# Reading the interface of a minibinder against a Triticum BACK domain protein

The target is a BPM/SPOP BACK domain-containing protein from Triticum, possibly a single domain of it.

Target sequence: MSFEMGWLKLICEEKLCEYIHVGTAANILALVEQHCCEGLKKACFDFFAAPENLRAVAVTHSFQHLSVNFPSLMVELMAMFPVH

Starting binder: SSEGQIRGLQVELARLMRMADKQLALNQKVMEQLMEAVRRRDEGEKAGDKKAAKRYERLAFRKLDEIYRLLTRREELIAQIAAVQAAIERIRAS

A model of the two together, with the target as the first chain:
């Protein structure tokens, strides 16, 4: 009974995680910010934690849009990668 | 003339950029519909209305598929934008 509450949201987040790749990651992260999907947000950040993925995403128009329109996400992302 | 060619490409670029913005807005609307379907499914389960809960579960999965298609279409639009920008740059360099 109680395990059925919230179940569909978790499944939908898991399935959207499967769609995370270089071309979609920034767009998915922008969607997450407006809909409070914490699991999906973490999955996007985990994808960015791989340096090859971040380098590939950082040159996309979608990432540029994200950086301009969601600056708090940029602060969170930069906190994952301390820069000297 | 080169100026005429660039002006035509700039009109096309603006149109593609508006389409890409509309695709993003549509994706956000579909994501909102997905979360609403999830909420209504949970409400149906709590109320014991298994028919409604199953209907909203199916709707949620259809919205997931729609989000994937919209993400793919946005990638295609971004590629077209890059191609038009490159064409403009090539003319300006000649």
């Amino acid at each position: 009974m109680s395990f059925e509450m919230g179940w569909l949201k978790l499944i939908c987040e898991e399935k959207l995680c499967e769609y995370i790749h270089v071309g979609t990651a920034a767009n998915i992260l922008a969607l997450v910010e407006q809909h409070c999907c914490e699991g999906l947000k973490k999955a996007c950040f985990d994808f960015f934690a791989a340096p090859e993925n971040l380098r590939a995403v950082a040159v996309t128009h979608s990432f540029q849009h994200l950086s301009v329109n969601f600056p708090s996400l940029m602060v969170e992302l930069m906190a994952m990668f301390p820069v000297h | 003339s080169s100026e005429g060619q660039i002006r035509g490409l700039q009109v096309e670029l603006a149109r593609l950029m508006r389409m890409a913005d509309k695709q993003l807005a549509l994706n956000q609307k579909v994501m909102e519909q997905l979360m609403e379907a999830v909420r209504r499914r949970d409400e149906g389960e709590k109320a014991g209305d298994k028919k409604a809960a199953k209907r909203y579960e199916r709707l949620a999965f259809r919205k997931l598929d729609e989000i994937y298609r919209l993400l793919t279409r946005r990638e295609e639009l971004i590629a077209q934008i890059a191609a038009v920008q490159a064409a403009i740059e090539r003319i300006r360099a000649s």

This 94-residue minibinder lays two helices against a largely helical surface. On helix 1, Met31 and Val38 meet target residues including Leu16, Leu31 and Leu8. On helix 2, Phe61, Leu64, Tyr68 and Leu71 follow the target from Leu8 to Ile28. All structures and effects on binding here are computed predictions, not measurements.

Every mutation is made in the binder, on the running best, which is initially the starting design.

## 1. Asn27Phe

Binder Asn27, on helix 1, rests against target Leu31. The mutant is predicted to be a severely compromised binder. No reliable pose emerges, so contacts cannot explain the loss, though the ring may be too bulky here.

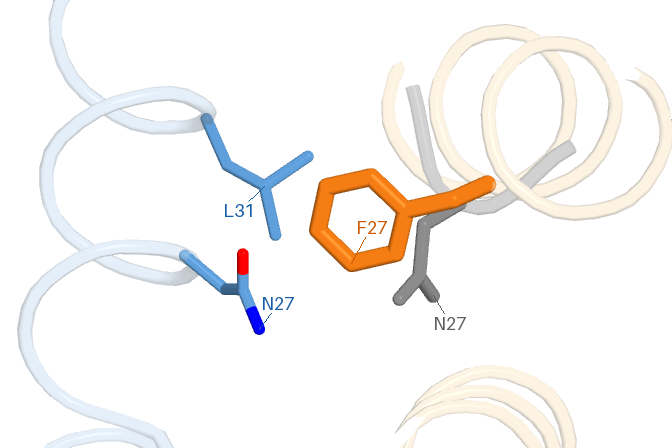
Asn27Phe overlaid on the earlier pose near target Asn27 and Leu31, with the old side chain gray, the new one orange and target residues blue. Only one of the repeated predictions is pictured each time, with dashes for its possible hydrogen bonds; a bond that most other predictions lack is treated as absent in the text.

## 2. Val38Leu

Val38, on helix 1, sits against target Leu8 and Lys9. Leucine is expected to make the binder far looser than the running best. The mutant cannot be placed with confidence; perhaps only a compact side chain fits.

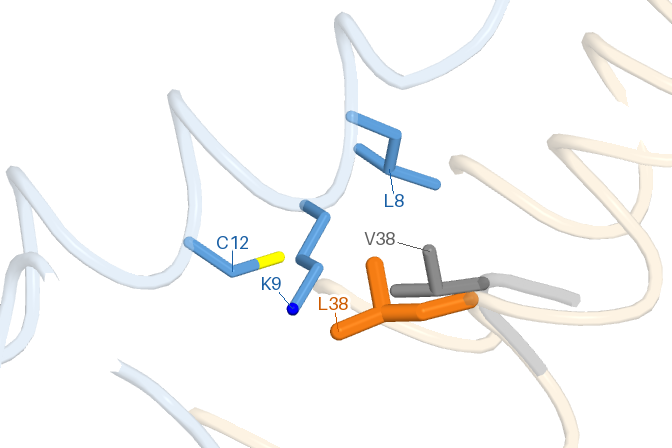
Val38Leu overlaid on the earlier pose, with target Leu8, Lys9 and Cys12.

## 3. Ile78Glu

Ile78, on helix 2, has no consistent target contact. The glutamate form is predicted to perform far better and becomes the running best. Glu78 touches target Thr60 and His61 and hydrogen-bonds to Ser62 and the backbone of His61 and Ser62. Its carboxylate probably supplies an anchor that a hydrocarbon cannot.

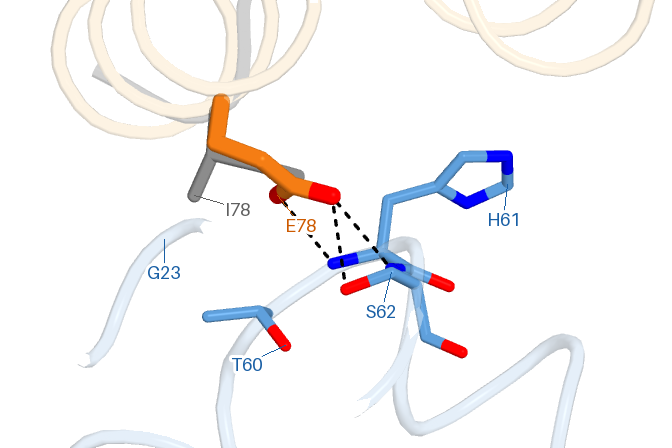
Ile78Glu, with the old binder overlaid on the new pose, near target Thr60, His61 and Ser62.

## 4. Asp42Thr and Leu71Val

Asp42 touches target Met5, while Leu71 lies against target Tyr19, Thr24 and Ile28. The prediction is a large regression from the running best. Thr42 hydrogen-bonds to the Met5 backbone, but Val71 keeps only Thr24. Lost hydrophobic packing is a plausible cause, although neither mutation is tested alone.

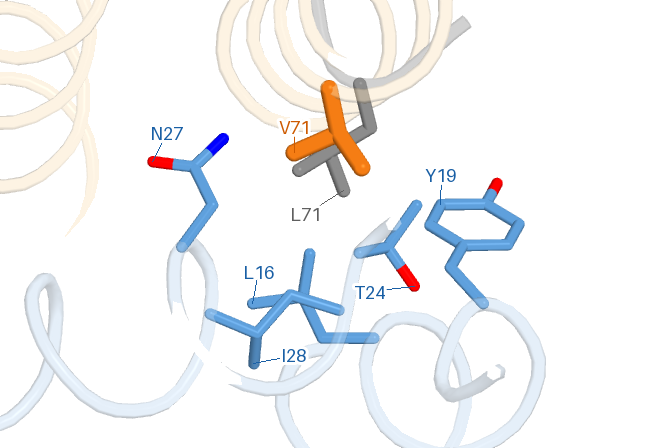
Leu71Val with target Tyr19, Thr24 and Ile28.

## 5. Tyr68Phe

Tyr68, on helix 2, contacts target Lys15, Leu16 and Tyr19. The mutant is modelled as equivalent to the running best and is not kept. Phenylalanine retains these partners, suggesting that the hydroxyl adds little.

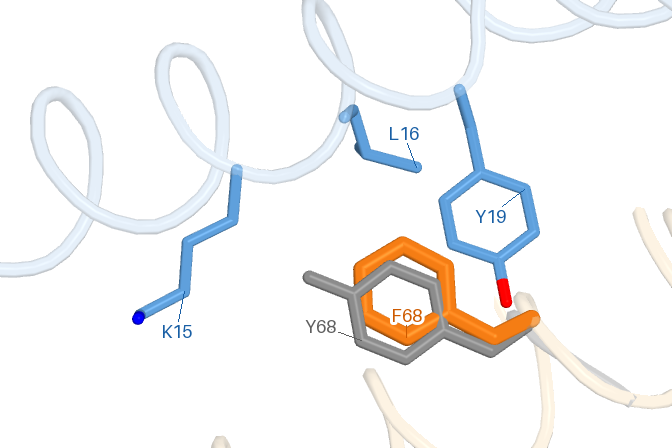
Tyr68Phe with target Lys15, Leu16 and Tyr19.

## 6. Glu57Gln

Glu57, on helix 2, leans on target Leu8. Glutamine is expected to make binding neither tighter nor looser, so glutamate stays. Gln57 touches target Trp7 and Leu8, and the charge seems dispensable.

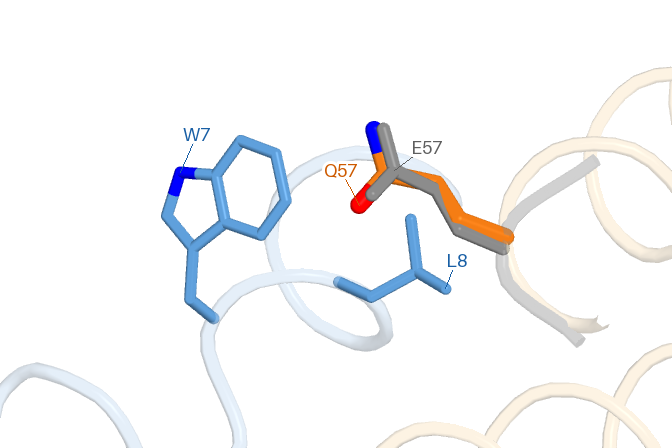
Glu57Gln with target Trp7 and Leu8.

## 7. Met31Ile and Glu75Leu

Met31 reaches target Leu16, Leu31 and His35; Glu75, on helix 2, meets target Gly23 and Thr24. This form is predicted to perform far worse than the running best. It has no dependable pose. Branching at 31 or lost polarity at 75 could be responsible.

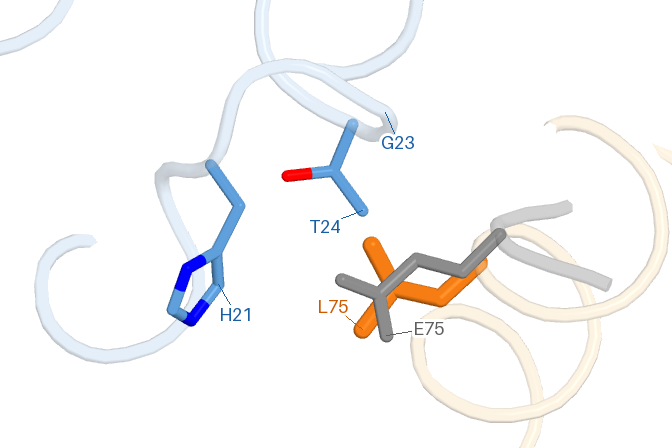
Glu75Leu with target His21, Gly23 and Thr24.

## 8. Met31Phe and Glu32Asn

Met31 lies against target Leu16 and Leu31 and shares target His35 with its neighbour Glu32. The pair is a predicted improvement and becomes the running best. Phe31 additionally reaches target Val32 and Cys37, while Asn32 hydrogen-bonds to His35. Either the broader packing or the new bond could explain the gain.

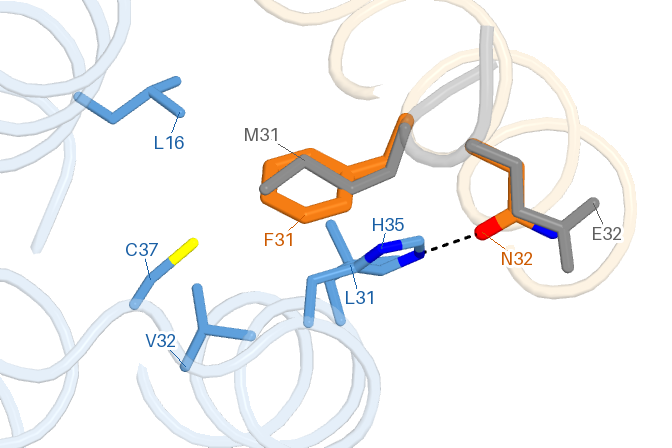
Met31Phe and Glu32Asn with target Leu16, Leu31, Val32, His35 and Cys37.

## 9. Arg41Met

Arg41, on helix 1, hydrogen-bonds to the backbone of target Glu4 and lies along Trp7 and Leu8. The mutant is computed to match the running best and is set aside. Methionine keeps the packing without the bond, which apparently contributes little.

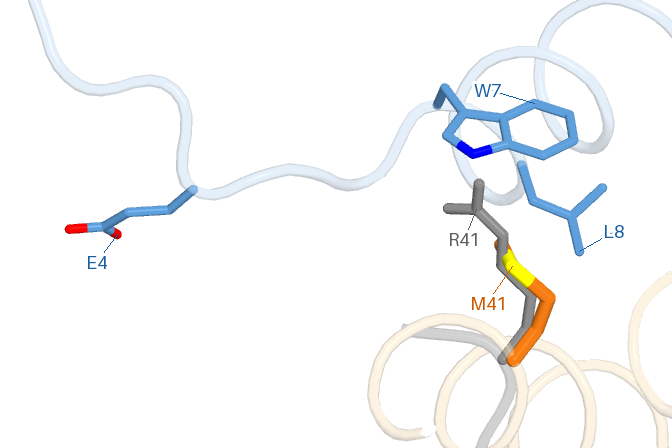
Arg41Met with target Glu4, Trp7 and Leu8.

## 10. Arg74Leu

Arg74, on helix 2, touches target Asn27 and Ser62. Leucine is predicted to tighten binding and is carried forward. Leu74 keeps the Asn27 contact, while binder Ala20 and Leu24 newly reach target His61 and Asn27, respectively. A smaller, uncharged side chain may let helix 1 settle closer.

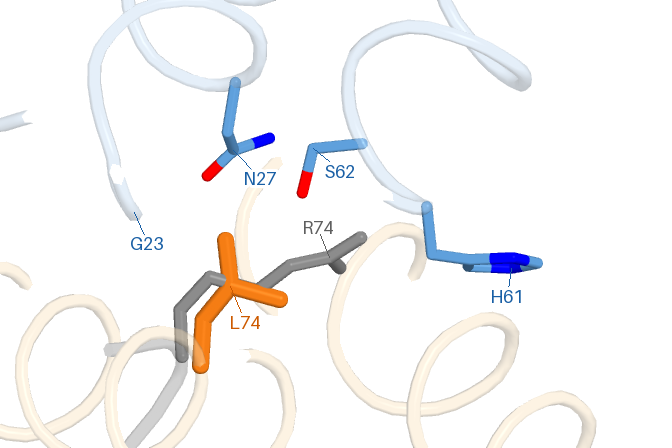
Arg74Leu with target Asn27, His61 and Ser62.

## 11. Arg41Ala

Arg41 still engages target Glu4, Trp7 and Leu8. The alanine form is predicted to perform on a par with the running best, which stands. Ala41 only grazes Leu8, so even the packing here seems optional.

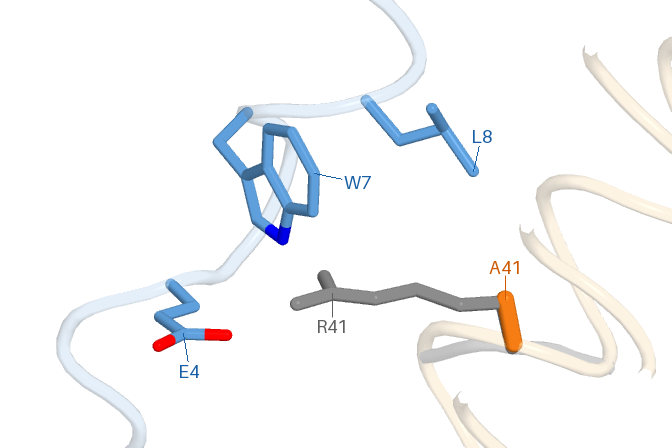
Arg41Ala with target Glu4, Trp7 and Leu8.

## 12. Arg41Asn and Glu75Gly

Arg41 has those same partners, and Glu75 hydrogen-bonds to target His21 and touches Thr24. The computed result is essentially no change, and neither mutation is kept. Asn41 contacts target Leu8, while Gly75 merely brushes target His21 and Gly23. Neither original side chain appears essential, so losing glutamate alone is unlikely to explain mutant 7.

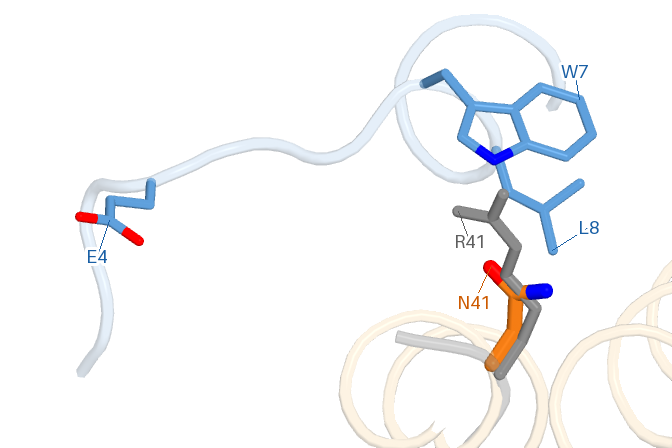
Arg41Asn with target Glu4, Trp7 and Leu8.

## 13. Leu71Ala and Leu74Glu

Leu71 covers target Thr24 and Ile28, and Leu74 meets target Asn27. The mutant is modelled as a badly compromised binder. Ala71 scarcely reaches Thr24 and loses Ile28, while Glu74 hydrogen-bonds to target Asn27. A packing gap, the cost of burying a charge, or both may outweigh that bond.

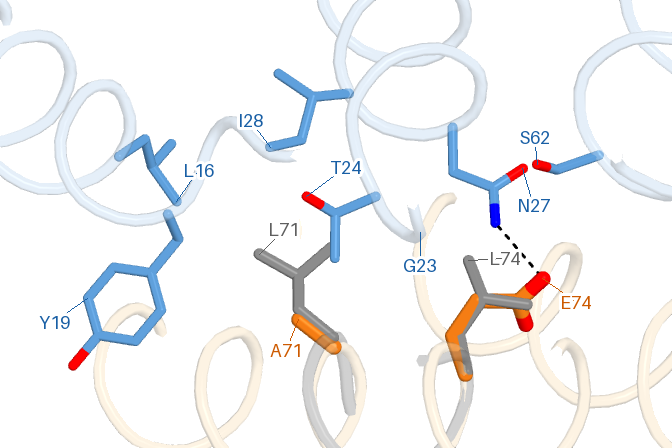
Leu71Ala and Leu74Glu with target Thr24, Asn27 and Ile28.

## 14. Phe31Met

Phe31 contacts target Leu16, Leu31, Val32 and His35. Restoring methionine is expected to leave binding about as tight, and phenylalanine stays. Met31 keeps all these partners but Val32. This points to Asn32 as the likelier source of the gain in mutant 8, though position 74 has since changed.

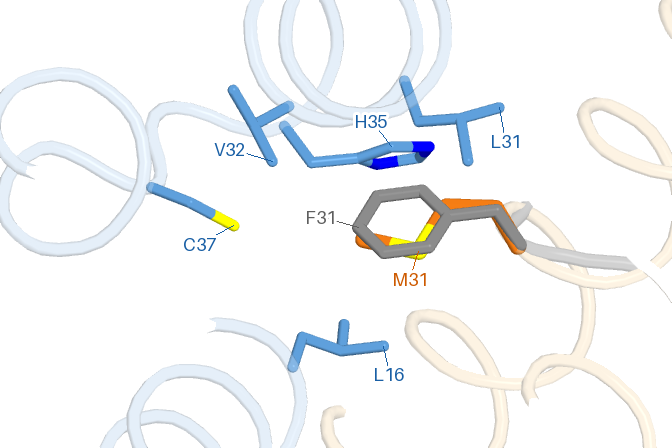
Phe31Met with target Leu16, Leu31, Val32 and His35.

## 15. Gln28Arg

Gln28, on helix 1, rests on target Leu31. The arginine form is predicted to perform level with the running best and is not adopted. Arg28 keeps the contact, probably because either side chain offers the leucine a nonpolar stem.

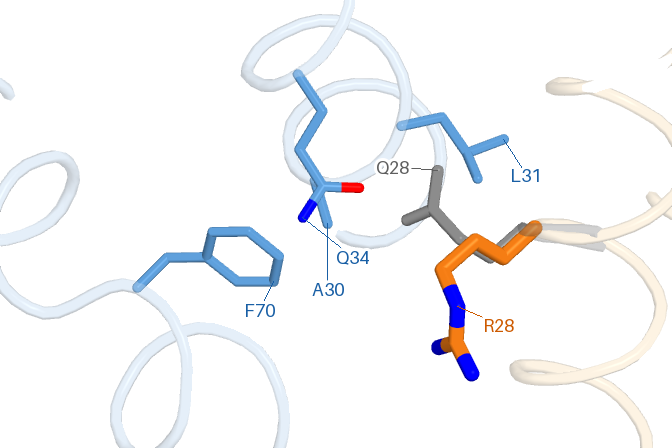
Gln28Arg with target Ala30, Leu31, Gln34 and Phe70.

## 16. Asn32Gln and Leu71Asn

Asn32 hydrogen-bonds to target His35, and Leu71 sits on target Thr24 and Ile28. The predicted outcome is a steep regression from the running best. Gln32 touches His35 without the bond. Asn71 contacts target Tyr19 and Thr24 and bonds to target Asn27, but loses Ile28. Either loss could matter.

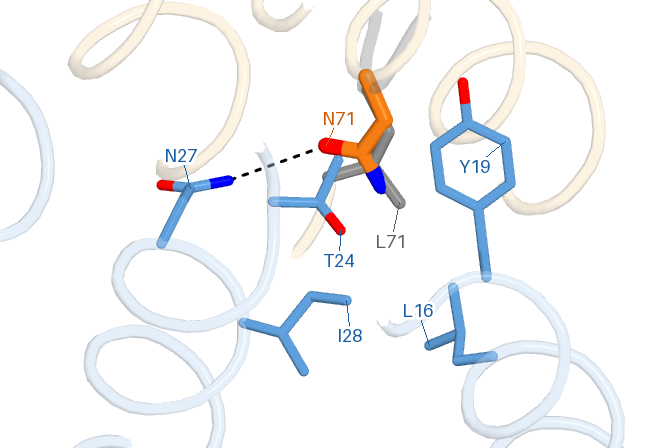
Leu71Asn with target Tyr19, Thr24, Asn27 and Ile28.

## 17. Asp42Arg

Asp42, on helix 1, touches Met5 in a target loop. The mutant is computed to be equivalent to the running best, so aspartate remains. Arg42 contacts target Glu4 and Met5, while binder Arg41 loses its bond to the Glu4 backbone. This edge of the interface seems tolerant of either charge.

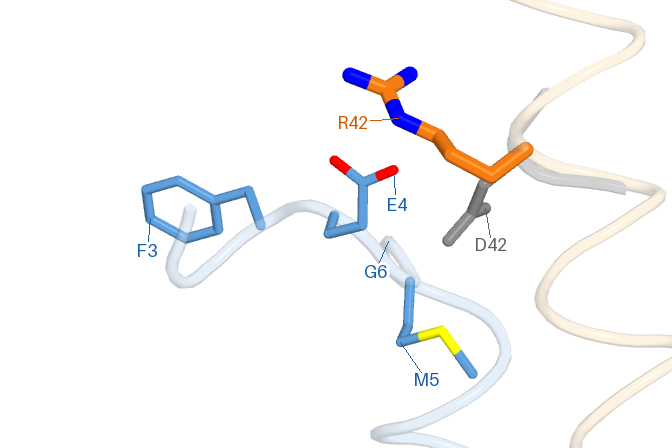
Asp42Arg with target Glu4, Met5 and Gly6.

## 18. Asn27His and Ile67Thr

Binder Asn27 hydrogen-bonds to target Asn27, and Ile67, on helix 2, only skims target Leu16. Together the mutations are predicted to loosen binding, and they are dropped. His27 keeps the bond and presses against target Asn27 and Leu31, Thr67 meets Leu16, and binder Ala60 loses target Leu8. These contacts do not clearly explain the decline.

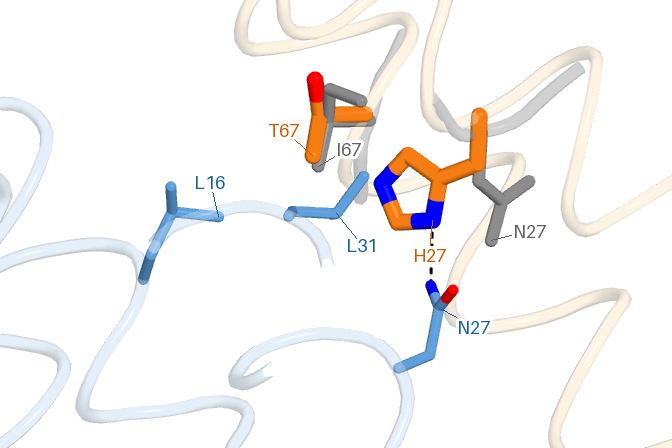
Asn27His and Ile67Thr with target Leu16, Asn27 and Leu31.

## What this target wants from a binder

The best design overall is mutant 10, carrying Met31Phe, Glu32Asn, Arg74Leu and Ile78Glu. It is predicted to bind far better than the start, with a confidently modelled interface.

Final sequence: SSEGQIRGLQVELARLMRMADKQLALNQKVFNQLMEAVRRRDEGEKAGDKKAAKRYERLAFRKLDEIYRLLTRLEELEAQIAAVQAAIERIRAS

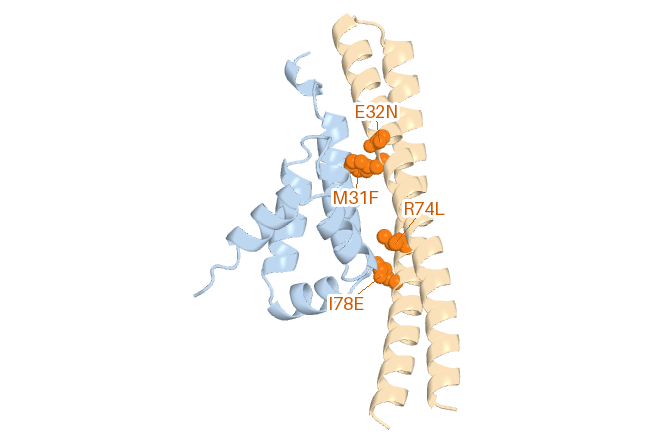
The final complex, with the target pale blue, the binder pale orange and side chains that differ from the start as orange spheres.

The predictions favor a hydrophobic centre flanked by well-placed hydrogen bonds. The clearest preference is for glutamate at binder position 78, facing target His61 and Ser62. Leucine is favored over arginine at 74, and asparagine at 32 probably helps by bonding to target His35. In the centre, the predictions support compact valine at 38, methionine or phenylalanine at 31, either tested aromatic residue at 68, and leucine at 71 to reach target Ile28. Positions 28, 41, 42 and 57 appear more forgiving.

The predictions argue against phenylalanine at binder position 27 and leucine at 38. They also disfavor shorter or polar residues at 71, although each was tested alongside another mutation, and the pairs Met31Ile with Glu75Leu and Asn27His with Ile67Thr.